Mutations in a nanobody designed against an HrcA DNA-binding domain-containing protein

The target is a Haloarculaceae protein containing a winged helix-turn-helix DNA-binding domain of the HrcA transcription repressor type. The modelled site spans a largely acidic helical surface and two neighbouring strands joined by a short loop.

The target sequence, possibly a single domain of the protein, is: MSPSPHSVLVTIVERTRETGEAVTAREIALAIDASEAALDEPIDALCACDLLEATARGYRPTVTAHELLALDVDFEDVLVVDVVEE

The starting binder, a 123-residue nanobody, is: QVQLQESGGGLVQAGGSLRLSCTTSGLTYRISILSWFRQAPGEEREFVGAIAKSSDDTDYADSVKGRFTISRDNAKNTFYLQMNSLKTEDTAVYYCAAGRGAGSRDAEDYDYWGQGTQVTVSS

The two are predicted to dock like this:
């Protein structure tokens, strides 16, 4: 099963909120019951849209990601069109 | 194409210091982590440490923490491994690597590798 970028981002935000730590691809894969290979594309998309930051200790949501999730907007529109409600 | 090249290896006495350099070229946007590994004869490659490509965030193996430091000079496309208080067990071939594997210490998650530079620590 190929996880959506939205489900991956929500998972990372939740785990980061719980632990205060960056989250590895292995940890994400375990949390959503997917392979690490299945995460390559959603993670690339999230990084390209400035919703995730890759650090030496794992992935961390950006301020943009937190702001986006706080807004009631269509997540798919953000990934395809860089639309940020003003 | 992505290329990595190590330099700075050599022979050093225990308690001494040595700085390795890894010059990079052709890094793509998918590469986010730069790392050092080492391999002693007859052993598997061992993670030494990593630095994020775009920040100063670092991670170190417990065996080198407090003795080794990774830094980066983006103007020179080079990152460094400063090794202090060297021990004979630090003797190995040191490799630099680049990959997308944020938080990974597994060599298999790194796509690009240098040729290695020998570090020998004598007592």

Numbering is sequential along each chain and follows no antibody scheme. Every structure and effect on binding described here comes from computation, not experiment. Each step mutates the best design so far, called the reference.

The first step combines A52V in CDR2 with G103T in CDR3. A52 rests against target T55, and G103 shares a backbone hydrogen bond with target A56. This variant may well bind far less tightly than the reference, and is set aside. It cannot be placed reliably on the target, perhaps because one or both branched side chains crowd the target loop.

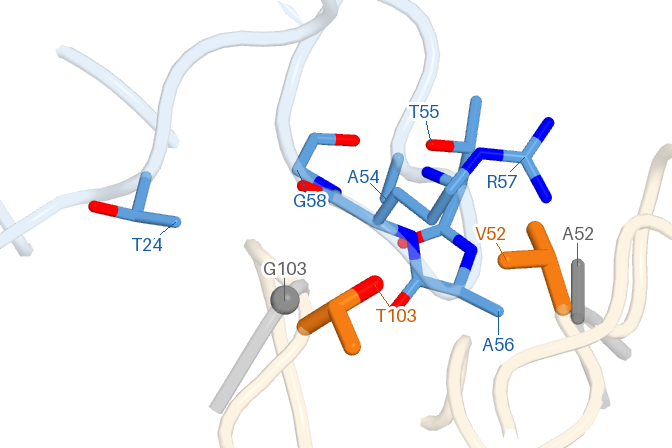
A52V and G103T overlaid on the earlier pose, with old side chains gray, new ones orange and target residues, including T55 and A56, blue. Dashes in these pictures mark polar contacts in a single prediction; only those that persist from model to model count as bonds in the text.

R100G removes a CDR3 arginine that forms salt bridges with target D40 and D44 and a backbone hydrogen bond to target Y59. The prediction is probably tighter binding, and the variant becomes the reference. G100 makes no lasting contact, and binder A52 leaves target T55, so the contacts do not explain the gain.

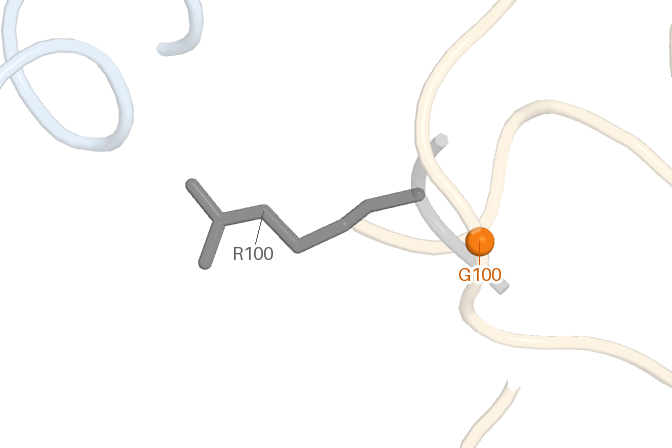
R100G, with the old binder overlaid on the new pose and no target residue near enough to draw.

The next step joins S55I and T58V in CDR2 with G103A. S55 has no stable partner, T58 grazes target A56 and R57, and G103 bonds to the target A56 backbone. The variant is predicted to be strongly affinity-lowering and is dropped. No dependable pose emerges. As in the first step, a need for glycine at 103 is possible but is not tested separately.

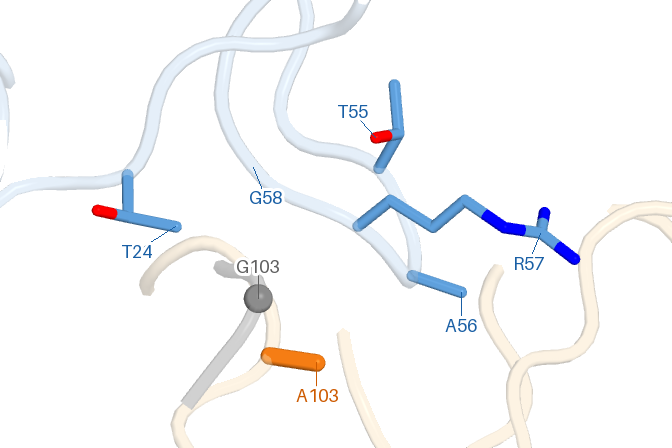
G103A beside target T55, A56, R57 and G58.

A102F enlarges a CDR3 alanine that nestles against target A54, G58 and Y59 and hydrogen-bonds to Y59 through its backbone. Compared with the reference, it is predicted to reduce affinity greatly. The model finds no convincing placement, which suggests that the space is too small for a phenyl ring.

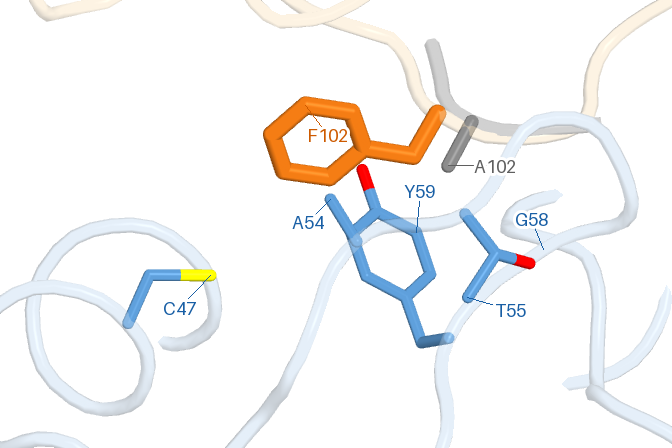
A102F among target A54, G58 and Y59.

S55I now appears alone, replacing a serine with no steady contact. With it in place, the binder is expected to underperform the reference by a wide margin. I55 lies against target E53, while the backbone bond of binder G103 moves from target A56 to T55 and binder R30 loses its salt bridge with target D44. These rearrangements may cost more than the new packing returns.

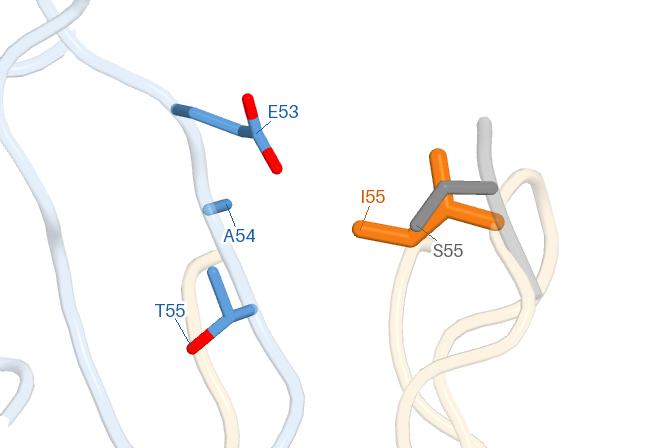
S55I near target E53, A54 and T55.

S55I is then combined with G100R and G101D in CDR3. Of the old residues, only G101 reaches the target, brushing Y59. Computed binding goes up, and all three mutations enter the reference. I55 lies against target E53 and T55, and the restored R100 pairs with target D40 and bonds through its backbone to Y59. Binder I33 and A52 gain packing against target A56 and T55, respectively. These gains may outweigh both the lost backbone bond of binder G103 and the repulsion between D101 and target E36 and D40. No single mutation can be credited.

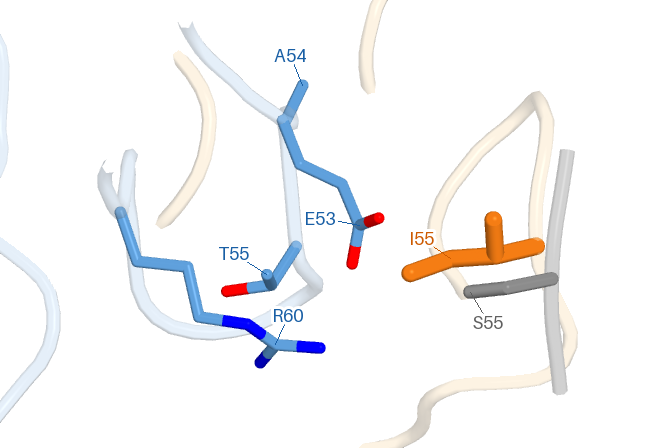
S55I with target E53, A54, T55 and R60.

G99D and S104Y change two CDR3 residues that lack stable target contacts. Taken together, they may well tighten binding in the model, and both are carried forward. D99 remains unengaged, whereas Y104 lies against target T24 and R26 and hydrogen-bonds to E36 and the R26 backbone. Binder D106 loses its salt bridge with target R26. The tyrosine, offering both a ring and a hydroxyl, is the likelier contributor, although this step does not separate the two.

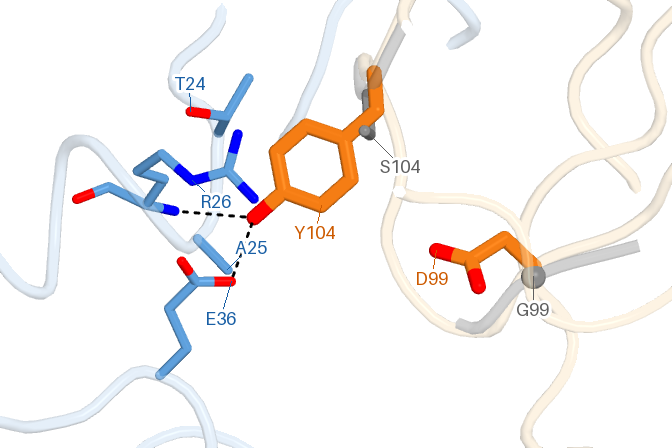
S104Y and G99D with target T24, A25, R26 and E36.

R30H in CDR1 is paired with S54T in CDR2. By now R30 only grazes target D44, and S54 has no steady partner. The pair is flagged as probably far looser in predicted binding than the reference. The pose shifts: H30 meets target D40, I43, D44 and Y59, binder Y29 gains contacts, and T54 skims target A54. Meanwhile, binder A52, D57 and D59 lose contacts along target T55 to R57. The gains in CDR1 apparently cannot repay a weaker CDR2 grip.

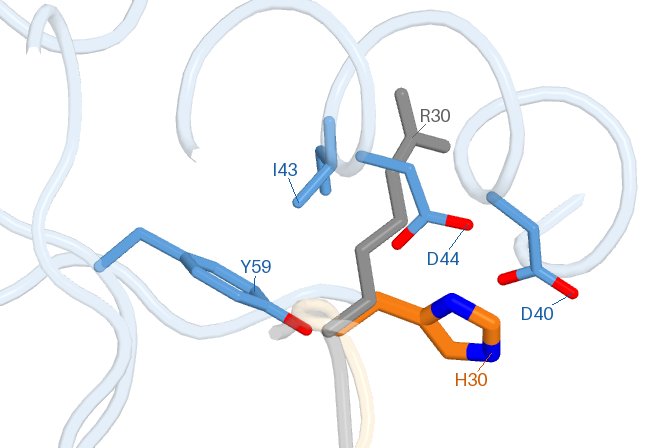
R30H near target D40, I43, D44 and Y59, with the old binder overlaid on the new pose.

R30H alone replaces the same arginine at the edge of target D44. The computation classes it as strongly affinity-lowering. No reliable pose results, so the histidine is damaging without S54T. The faint original contact hardly explains this, though arginine's charge may favor the acidic surface from a distance.

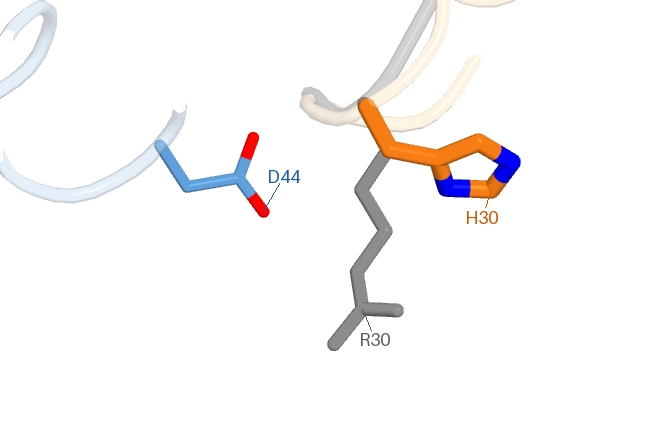
R30H overlaid on the earlier pose beside target D44.

S32A and I33A trim two CDR1 residues: S32 lightly touches target A54 and Y59, and I33 leans on target A56. The pair is predicted to reduce affinity relative to the reference. A32 keeps the light contacts, but A33 loses its hold, and binder R100 loses its packing against target D40 and its salt bridge with D44. Removing the isoleucine's bulk is a plausible cause, though not an isolated one.

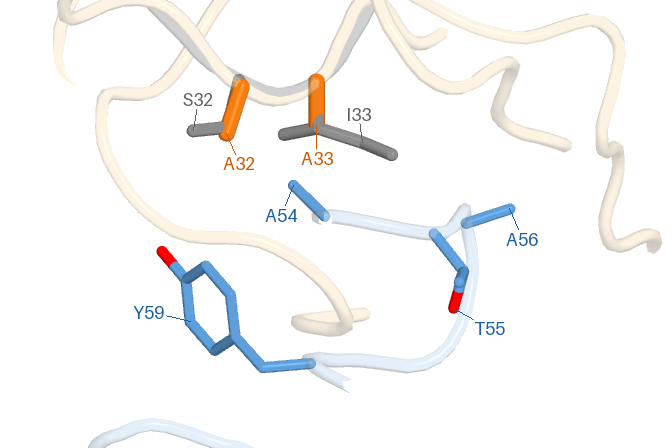
S32A and I33A near target A54, T55, A56 and Y59.

Y29F removes the hydroxyl from a CDR1 tyrosine that just reaches target D44. With it in place, the binder roughly matches the reference in predicted affinity, and the reference stays. F29 has no persistent contact, suggesting that the hydroxyl contributes little.

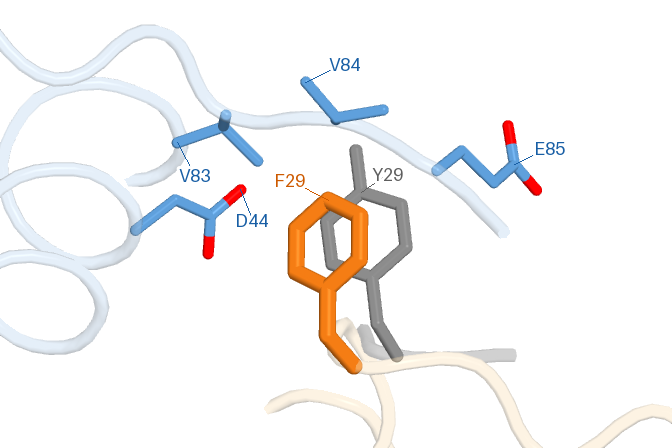
Y29F with target D44, V83, V84 and E85.

R100G is made again, now removing an arginine that lies against target D40 and forms salt bridges with D40 and D44. Modelled binding is sharply down against the reference. No trustworthy pose remains. The contrast with the earlier R100G step may reflect charge: the binder now carries D99 and D101, and may need the arginine to offset them near the acidic target surface.

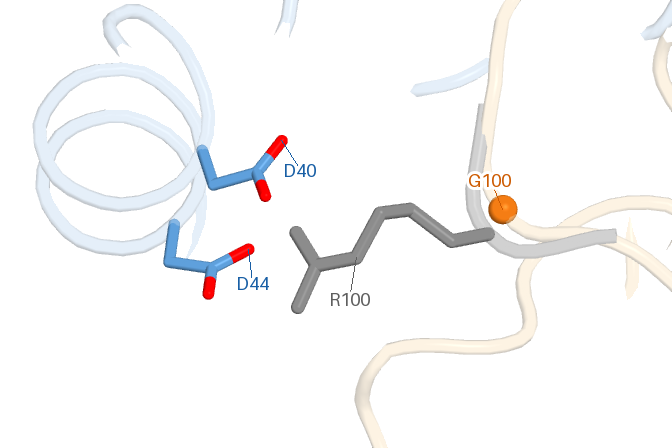
R100G overlaid on the earlier pose beside target D40 and D44.

R30H, S32A and S54T are next combined. R30 brushes target D44, S32 brushes target A54 and Y59, and S54 has no regular contact. The model suggests that this variant may well bind much less tightly than the reference. The pose shifts again, with H30 against the acidic helix and both A32 and T54 engaging target A54. Binder A52 and I55 leave target T55, and D57 loses its bond to target A56, again suggesting a poor trade for CDR2.

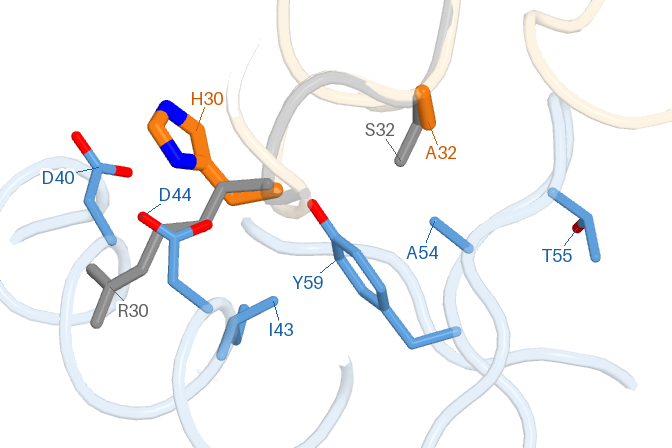
R30H and S32A near target D40, D44, A54 and Y59, with the old binder overlaid on the new pose.

D57W and T58E alter CDR2. D57 hydrogen-bonds to the target A56 backbone and forms a salt bridge with target R57, to which the T58 backbone also bonds. The prediction is probably much looser binding than the reference. The binder has no well-defined placement, possibly because tryptophan puts a bulky neutral ring where a compact acid pairs with arginine. T58E may also contribute.

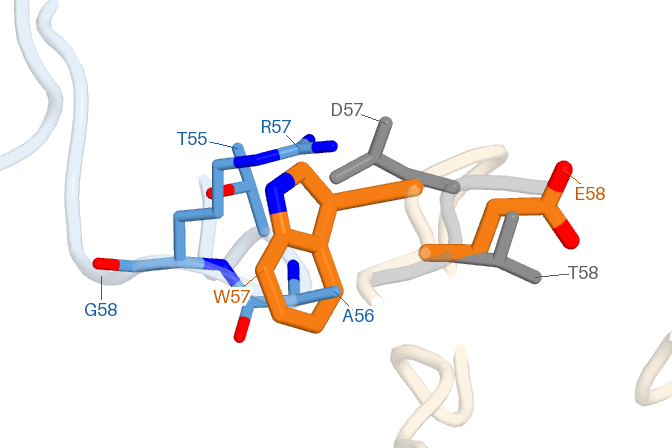
D57W and T58E overlaid on the earlier pose along target T55 to G58.

Y29R, D57L and R100H span all three CDRs. Y29 skims target D44, D57 holds target A56 and R57, and R100 pairs with target D40 and D44. The variant is computed to be severely affinity-lowering. It yields no credible pose. Leucine and a mostly neutral histidine are unlikely to replace the salt bridges, but the individual effects are unresolved.

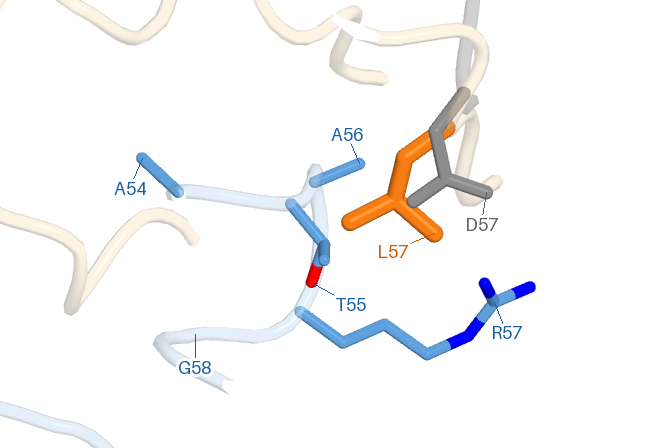
D57L overlaid on the earlier pose along target A54 to G58.

Y104H changes the CDR3 tyrosine that rests on target T24 and R26 and hydrogen-bonds to E36 and the R26 backbone. Compared with the reference, it is predicted to reduce affinity greatly. H104 retains only a glancing contact with target E36, probably because the shorter side chain cannot span the same partners.

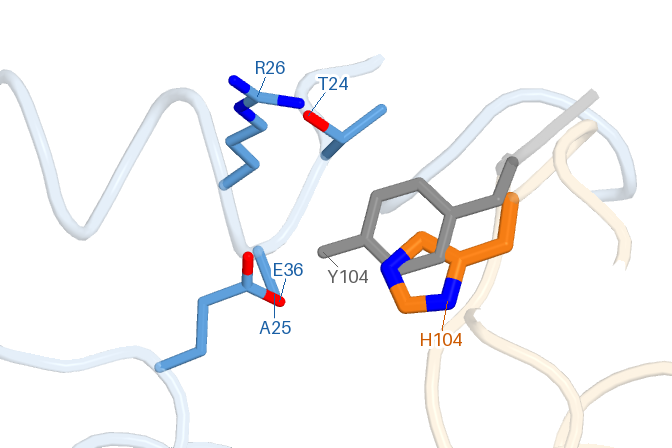
Y104H with target T24, A25, R26 and E36.

The best design overall is the reference established by G99D and S104Y. It differs from the start by S55I, G99D, G101D and S104Y, has a confidently modelled interface, and is predicted to bind far better.

Its sequence is: QVQLQESGGGLVQAGGSLRLSCTTSGLTYRISILSWFRQAPGEEREFVGAIAKSIDDTDYADSVKGRFTISRDNAKNTFYLQMNSLKTEDTAVYYCAADRDAGYRDAEDYDYWGQGTQVTVSS

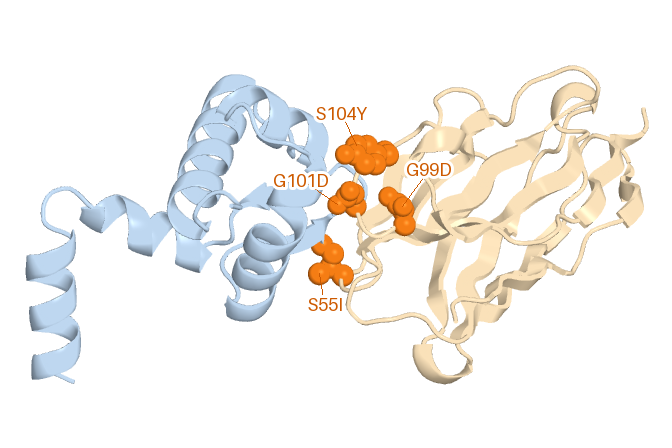
The final complex, with the target pale blue, the binder pale orange and side chains that differ from the start as orange spheres.

The predictions favor a binder that holds the target's T55 to R57 segment with CDR2 while CDR3 reaches the helices. Nonpolar binder residues A52, I55 and I33 cover target T55 and A56, and acidic D57 and D59 pair with target R57. In CDR3, the favored side chains are a small alanine at 102 against target A54, G58 and Y59, a tyrosine at 104 spanning target T24, R26 and E36, and an arginine at 100 facing target D40 and D44. Binder D109 adds a salt bridge with target R26. Context matters: I55 appears in an improved design only alongside R100 and D101, and R100 is dispensable at the start but important in the final background.

The predictions disfavor bulk at binder position 102, histidine at 30 or 104, and extra CDR1 contacts gained at the expense of CDR2. Replacing G103 or D57, or trimming I33, also looks unfavorable, although that evidence comes only from combined mutations.